Target, regulatory protein RecX from Bacteroidia: MNEARDRALRKAKNLCAKSEKCAKDIKEKLRQWEIPIEFYEEIIEALYAGKFLDDLRYAESYVHDKIYLSKWGKQKVAFSLRSKDIADVTIQQALQEIDSERYEKGLLELLQKKEKSVKAKSVYEKKAKLIRFGVSRGFSMSEIDKILNEIV

Starting design, an 88-residue minibinder: EESLLEAFRRFRRRRDDDEDRRRRRRDDDDDDDDEDEKERRFYAAMAERLAAELEELLASGDRSPEQIEYIRIGFEVLDDLLDYLAQQ

Predicted complex (target, then binder):
Amino acid sequence: MNEARDRALRKAKNLCAKSEKCAKDIKEKLRQWEIPIEFYEEIIEALYAGKFLDDLRYAESYVHDKIYLSKWGKQKVAFSLRSKDIADVTIQQALQEIDSERYEKGLLELLQKKEKSVKAKSVYEKKAKLIRFGVSRGFSMSEIDKILNEIV
Amino acid sequence: EESLLEAFRRFRRRRDDDEDRRRRRRDDDDDDDDEDEKERRFYAAMAERLAAELEELLASGDRSPEQIEYIRIGFEVLDDLLDYLAQQ
């Protein structure tokens, strides 16, 4: 029992060393490794104490990846982080670190690329398809409106 | 202006209906989480945020033809989201 806990803790530390993890990720691994649930909080607390887990560090990495590489809107990133049990304060802190010019440029490029592939019979239909696409990617109406005026 | 007001009334009616369905689903919803449920929850959150934003745009009072068109499109997108959620 104690030996299985210690082995699980070592395996969890190795996972965290490879890439940032949230507590929910680790709990899922503990479930897959069939670790008794009474050890979960102990293992998680040890990982936080050792700085293997850090919710802000995780959120910052996640935001960077999803915003800059995957071109997600902030609303989608925030929703996804909430589903991982990251506190709203931490989410907002990570989102505040985003370079607004890079974010807006990414949205512009995303909509320009979409415009080239969209089939529309009118300017109105084209705008509607671009807005729908931006909303589906997690961008707000105000963010999309700002960028659409540049495309015209 | 009448088309904007009509769109807003339609949204309010749909919102009331969706809240009733969510209350009932919460009472019955004790199933395993899966990717379809996560996607549904995401679209529900998007619809709520979009609706709130459209209400703010209406309240701003900008009635330029471009802004009226933009808000109208926004309500069309919201209707699409609500239709999708109603089918789930």
């Amino acid at each position: 029992m104690n030996e299985a806990r210690d082995r699980a803790l070592r395996k969890a530390k190795n996972l965290c060393a490879k890439s940032e993890k949230c507590a929910k990720d680790i709990k899922e691994k503990l479930r897959q490794w069939e670790i008794p649930i009474e050890f979960y909080e102990e293992i998680i607390e040890a990982l936080y104490a050792g700085k293997f887990l850090d919710d802000l560090r995780y959120a910052e990495s996640y935001v960077h990846d999803k915003i800059y590489l995957s071109k997600w809107g902030k609303q989608k990133v925030a929703f996804s982080l909430r589903s991982k049990d990251i506190a709203d304060v931490t989410i907002q802190q990570a989102l505040q670190e985003i370079d607004s010019e890079r974010y807006e440029k990414g949205l512009l490029e995303l909509l320009q690329k979409k415009e080239k592939s969209v089939k529309a019979k009118s300017v109105y239909e084209k705008k509607a398809k671009l807005i729908r696409f931006g909303v589906s990617r997690g961008f707000s109406m105000s963010e999309i409106d700002k960028i659409l005026n540049e495309i015209v | 202006e009448e088309s904007l007001l009509e769109a807003f009334r339609r949204f309010r009616r749909r919102r009331d209906d969706d809240e009733d369905r969510r209350r009932r689903r919460r009472d019955d919803d004790d199933d395993d989480d899966d990717e379809d449920e996560k996607e549904r929850r995401f679209y529900a959150a998007m619809a709520e945020r979009l609706a709130a934003e459209l209400e703010e745009l209406l309240a701003s009072g900008d009635r330029s033809p471009e802004q009226i068109e933009y808000i109208r499109i926004g309500f069309e997108v919201l209707d699409d989201l609500l239709d999708y959620l109603a089918q789930q």

The site on RecX was mostly helical and combined the nonpolar residues Phe79, Ile131, Val135 and Met141 with polar and charged ones such as Gln75, Tyr124, Lys127 and Arg132. The starting binder laid helix 2 across Phe79, Val135 and Met141, and helix 3 along Tyr124, Ile131 and Arg132. All structures and binding outcomes described here were predicted by computation, and none came from an assay.

## Design 1: position 50

For the binder carrying leucine 50 to valine, predicted association with the target was favored over the starting design. Leu50, on helix 2, had rested against target Met141, and valine kept that contact while adding target Val135. Elsewhere, binder Asp80 gained packing against target Arg132. The shorter, branched side chain probably fitted this nonpolar patch better. This design became the incumbent, the basis for further mutation.

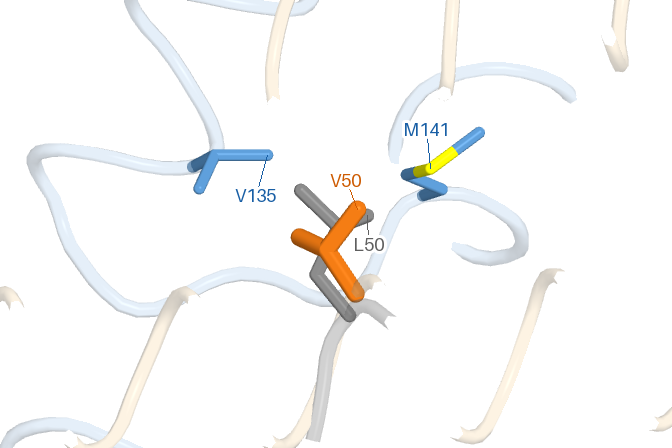
Leucine 50 to valine beside target Val135 and Met141, with the old side chain gray, the new one orange and target residues blue. The close-ups each come from a single predicted structure, whose polar contacts are dashed; the text follows the consensus of the predictions, so the two can differ.

## Design 2: position 72

Within the binder, changing arginine 72 to phenylalanine sharply decreased predicted affinity. Arg72, on helix 3, had only grazed target Tyr124, yet the variant could not be placed reliably on the target. So slight a contact did not explain the loss, and the incumbent stood.

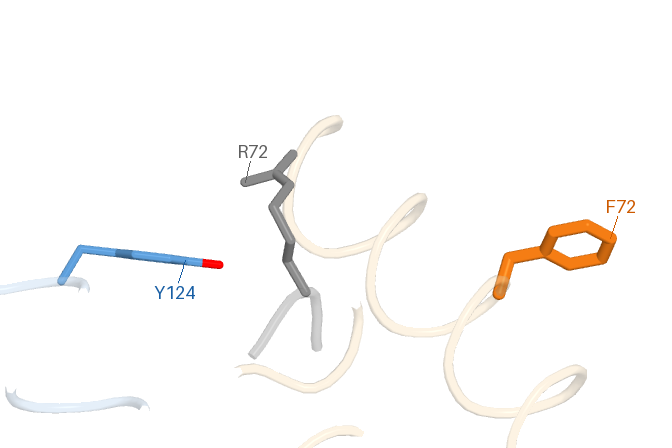
Arginine 72 to phenylalanine near target Tyr124, with the variant overlaid on the earlier design's pose.

## Design 3: positions 46 and 74

With methionine 46 to tyrosine and glycine 74 to aspartate, modelled binding became much worse. Met46 had lain against target Gln75, Val135 and Gly138, while Gly74 had just reached target Met141. No dependable binding geometry emerged for the variant. Either a bulky ring at 46 or a charge beside nonpolar Met141 could have been responsible, and neither was kept.

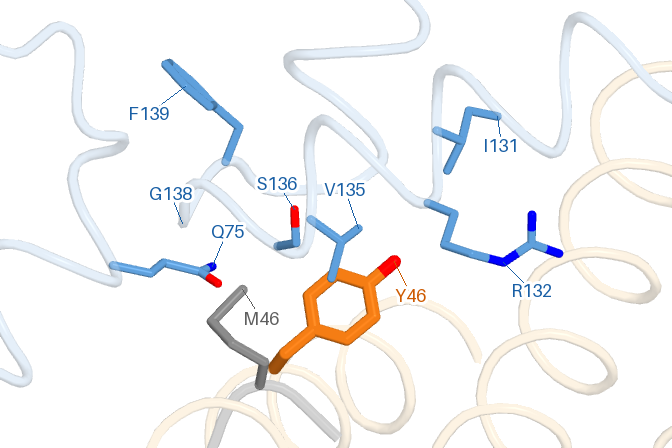
Methionine 46 to tyrosine, overlaid on the earlier design's pose, near target Gln75, Val135 and Gly138.

## Design 4: positions 38 and 42

The form with lysine 38 to arginine and phenylalanine 42 to methionine was predicted to perform far worse than the incumbent. Either residue at 38 only brushed target Phe79. Met42 retained the ring's contacts with target Lys76 and Phe79 but lost Ser136, and binder Met46 and Asp80 also lost packing. A flexible chain may have supported this end of helix 2 less well than a flat ring. The pair was discarded.

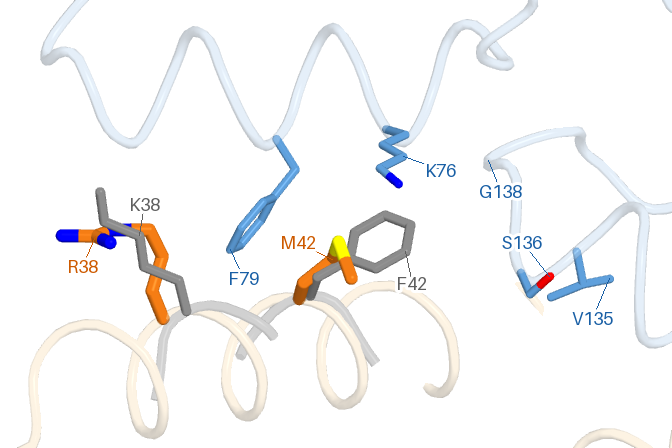
Phenylalanine 42 to methionine and lysine 38 to arginine, with target Lys76, Phe79 and Ser136.

## Design 5: positions 46 and 72

For the binder carrying methionine 46 to glutamate and arginine 72 to glutamate, computed association was strongly disfavored relative to the incumbent. Glu46 kept only target Val135, a poor partner for a carboxylate, and position 72 remained marginal. Binder Val50 and Val77 both lost Val135. A new hydrogen bond from binder Arg49 to target Gln75 and packing of Val77 against target Ile131 evidently did not compensate, and the incumbent remained.

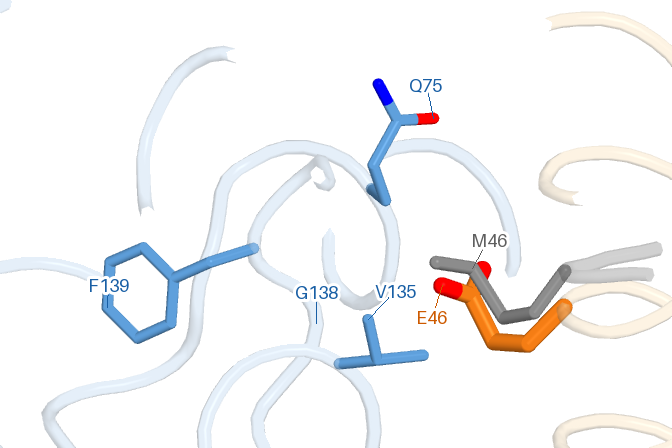
Methionine 46 to glutamate, with target Gln75, Val135 and Gly138.

## Design 6: positions 46 and 81

Changing methionine 46 to leucine and leucine 81 to methionine decreased the binder's expected affinity. Leu46 only skimmed the surface that methionine had covered, whereas Met81 moved into contact with target Val135. Binder Val77 exchanged Val135 for target Ile131, binder Arg41 lost target Phe79, and binder Tyr70 lost its hydrogen bond to the target Ser142 backbone. The losses apparently outweighed the gains, and both mutations were dropped.

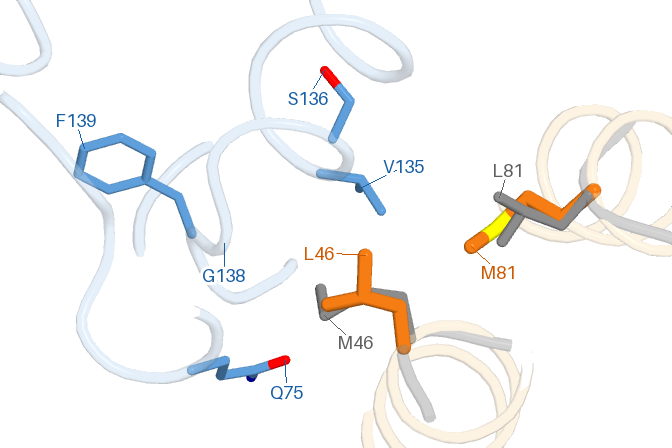
Methionine 46 to leucine and leucine 81 to methionine, with target Gln75, Val135 and Ser136.

## Design 7: positions 73 and 74

With isoleucine 73 to histidine and glycine 74 to leucine, predicted binding worsened greatly. Ile73 had nestled among target Tyr124, Lys127, Ala128 and Ile131, and the variant had no trustworthy placement. Polar histidine may have suited that surface poorly, or leucine may have crowded target Met141. The incumbent was retained.

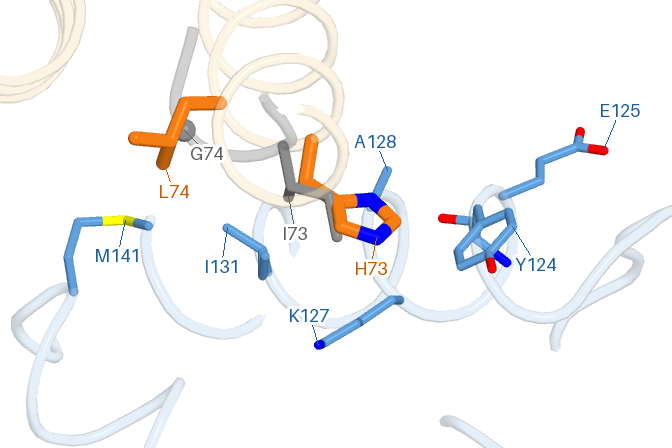
Isoleucine 73 to histidine and glycine 74 to leucine, with target Tyr124, Ala128, Ile131 and Met141.

## Design 8: positions 48 and 70

The form with glutamate 48 to glycine and tyrosine 70 to phenylalanine was predicted to perform better than the incumbent. Position 48 made no consistent target contact before or after. Removing the hydroxyl at 70 gave up hydrogen bonds to the backbone of target Met141 and Ser142, but the ring stayed against Met141 and Asp145 and added Ile131. Nonpolar packing may have been worth more here than those bonds, although the two mutations were not tested separately. Both were carried forward.

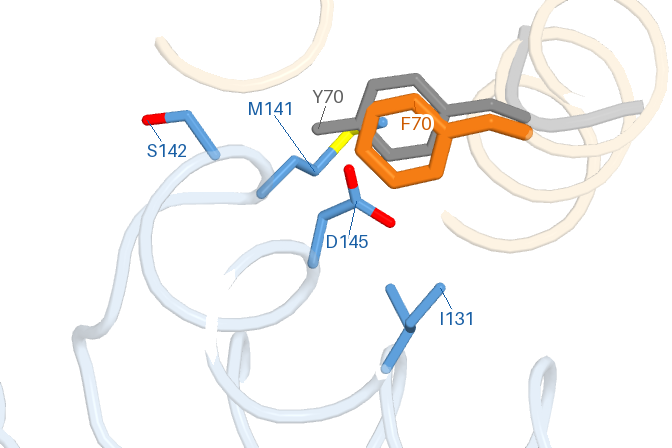
Tyrosine 70 to phenylalanine, with target Ile131, Met141, Ser142 and Asp145.

## Design 9: positions 41 and 42

For the binder carrying arginine 41 to tyrosine and phenylalanine 42 to glutamate, modelled association was heavily disfavored. Both original residues had leaned on target Phe79, and Phe42 also on Lys76. The variant yielded no reliable complex, possibly because a carboxylate could not replace aromatic packing, even with a lysine nearby. Neither mutation was adopted.

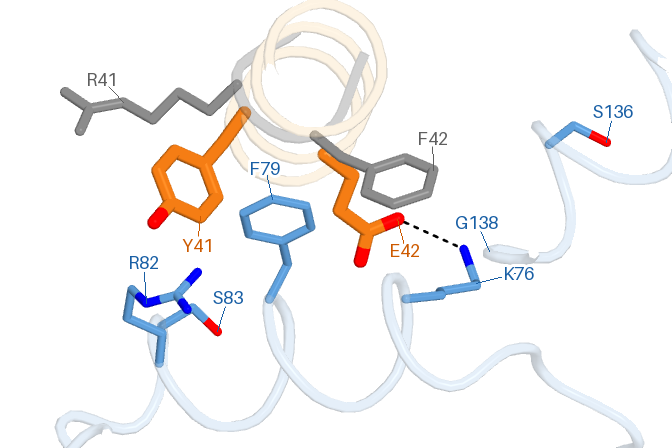
Phenylalanine 42 to glutamate and arginine 41 to tyrosine, with target Lys76 and Phe79.

## Design 10: positions 50 and 57

Changing valine 50 to glutamine and leucine 57 to tyrosine lowered predicted affinity. Gln50 still met target Val135 and Met141, and Tyr57 replaced a faint contact with Met141 by a hydrogen bond to target Asp145. Binder Arg49 lost target Gln75. Placing an amide against nonpolar residues may have cost more than the new bond returned, and the incumbent stood.

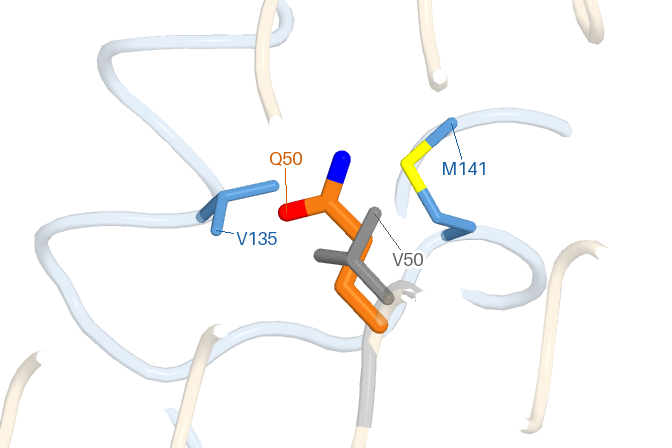
Valine 50 to glutamine, with target Val135 and Met141.

## Design 11: positions 42 and 77

With phenylalanine 42 to tyrosine and valine 77 to glutamine, computed binding became far worse. Phe42 had contacted target Lys76 and Phe79, and Val77 had contacted target Arg132 and Val135. The variant's position on the target was uncertain. Each mutation added a polar group at a packing position, so either could have caused the decline, and both were set aside.

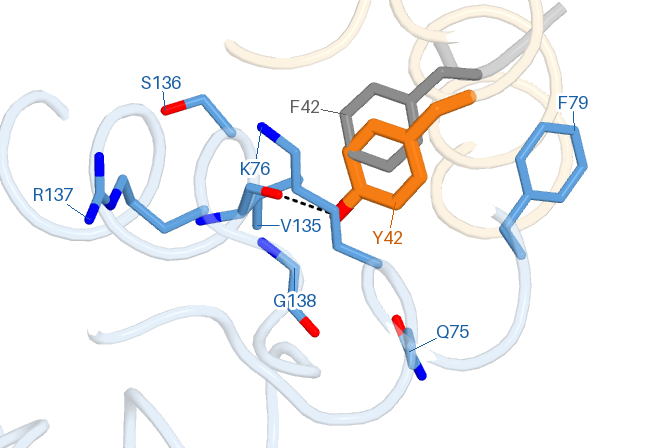
Phenylalanine 42 to tyrosine, with target Lys76, Phe79 and Ser136.

## Design 12: positions 50 and 54

The form with valine 50 to tryptophan and leucine 54 to valine was expected to perform worse than the incumbent. Trp50 kept target Met141 but traded Val135 for Ile131, and the shortened residue 54 nearly lost Met141. Binder Phe42 and Tyr43 gained contacts, whereas on helix 3, Glu69 and Glu76 lost packing against target Tyr124 and Val77 lost Val135. The large indole may have tilted the binder. The incumbent was unchanged.

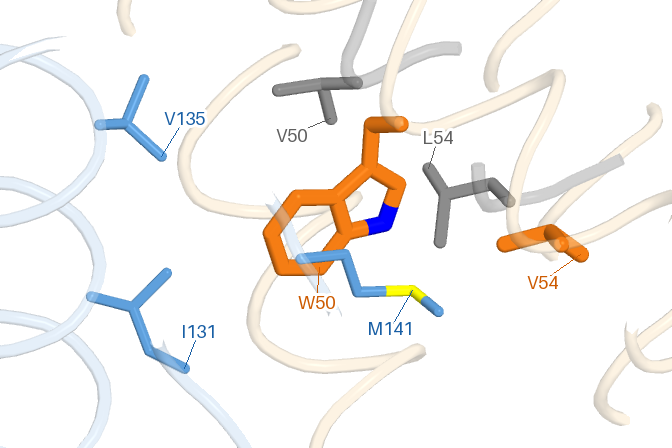
Valine 50 to tryptophan and leucine 54 to valine, with target Ile131, Val135 and Met141.

## Design 13: positions 42 and 76

For the binder carrying phenylalanine 42 to methionine and glutamate 76 to serine, predicted association was strongly disfavored. Met42 still touched target Lys76 and Phe79, but the short serine lost glutamate's hydrogen bond and packing with target Tyr124. Binder Tyr43 lost target Ser136, while binder Met46 shifted onto it from Gln75 and Gly138. Either mutation could have contributed, and neither was kept.

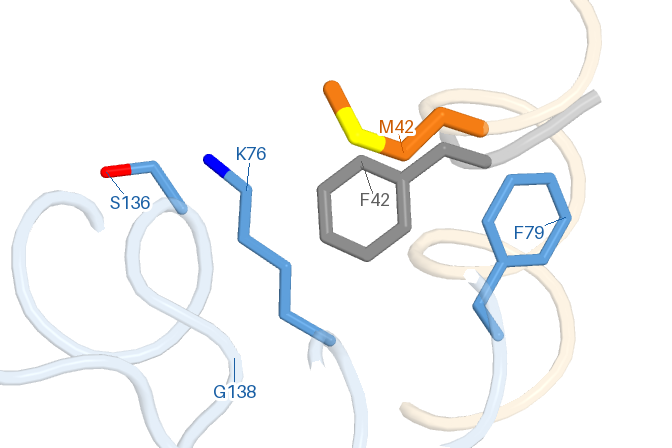
Phenylalanine 42 to methionine, with target Lys76, Phe79, Ser136 and Gly138.

## Design 14: positions 46 and 49

Changing methionine 46 to alanine and arginine 49 to asparagine increased the binder's predicted affinity. Ala46 gave up target Gln75 and Gly138 and only grazed Val135, while Asn49 preserved arginine's contact with Gln75. Binder Phe42 gained Gly138, and binder Val77 gained target Ile131. The smaller side chains may together have let the helices settle more closely. Both mutations entered the incumbent.

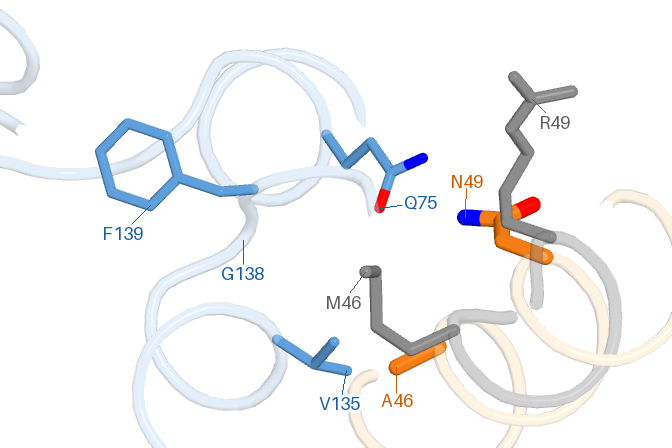
Methionine 46 to alanine and arginine 49 to asparagine, with target Gln75, Val135 and Gly138.

## Design 15: positions 42 and 81

With phenylalanine 42 to leucine and leucine 81 to glycine, modelled binding deteriorated sharply. Phe42 had spanned target Lys76, Phe79 and Gly138, whereas Leu81 had scarcely reached target Arg132 and Val135. No convincing bound arrangement was found. Leucine may have covered too little surface, or glycine may have destabilized helix 3, and the pair was rejected.

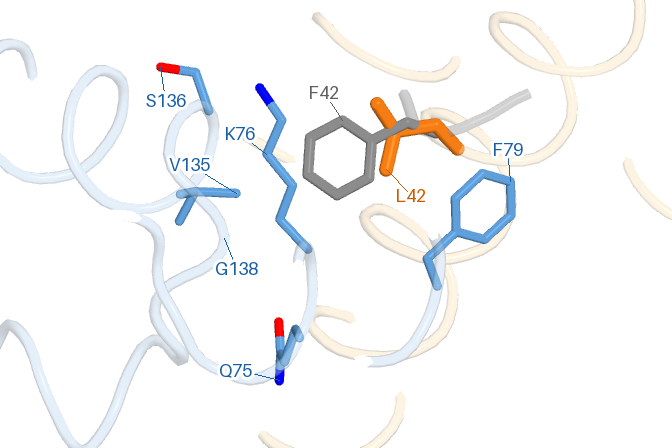
Phenylalanine 42 to leucine, with target Lys76, Phe79 and Gly138.

## Design 16: position 53

The form with glutamate 53 to isoleucine was predicted to perform far worse than the incumbent. Glu53 had lain against target Ser140 and Met141 and hydrogen-bonded to the backbone of Met141 and Ser142. An isoleucine side chain cannot form such bonds, which probably explained why the variant could not be positioned with confidence. Glutamate was retained.

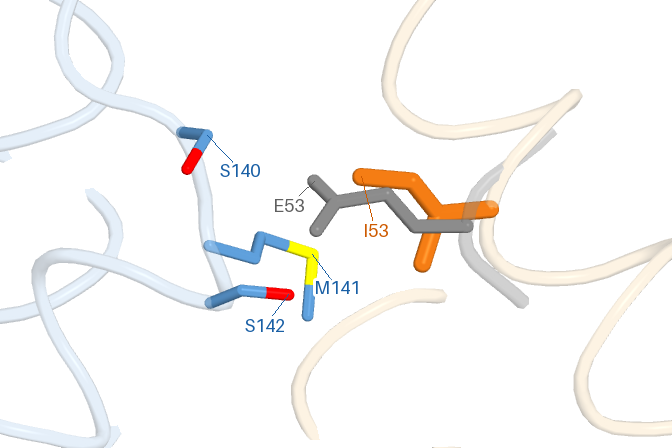
Glutamate 53 to isoleucine, with target Ser140, Met141 and Ser142.

## Overall result

The best binder was design 14, which combined Ala46, Gly48, Asn49, Val50 and Phe70. It was predicted to bind far better than the starting design, and its interface was modelled with confidence.

Final sequence: EESLLEAFRRFRRRRDDDEDRRRRRRDDDDDDDDEDEKERRFYAAAAGNVAAELEELLASGDRSPEQIEFIRIGFEVLDDLLDYLAQQ

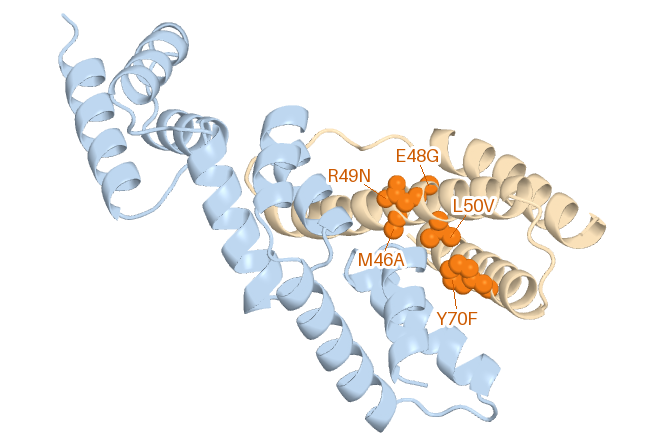
The final complex, with the target pale blue, the binder pale orange and side chains that differ from the start as orange spheres.

On binder helix 2, the predictions favored phenylalanine at 42 against target Lys76 and Phe79, a compact nonpolar residue at 50 against target Val135 and Met141, and glutamate at 53 to bond with the target backbone. Alanine at 46 and asparagine at 49 were favored as a pair. On helix 3, the preferred arrangement set nonpolar Phe70, Ile73 and Val77 around target Ile131, with binder Glu69 forming a salt bridge to target Lys127 and binder Glu76 a hydrogen bond to target Tyr124.

The predictions disfavored designs that replaced binder Phe42, Glu53, Arg72 or Glu76, put polar residues at 50, 73 or 77, enlarged Gly74, or placed tryptophan at 50 or tyrosine, glutamate or leucine at 46. Only valine at 50, phenylalanine at 72 and isoleucine at 53 were tested alone, so the other preferences rested on paired mutations or modelled contacts and were less certain.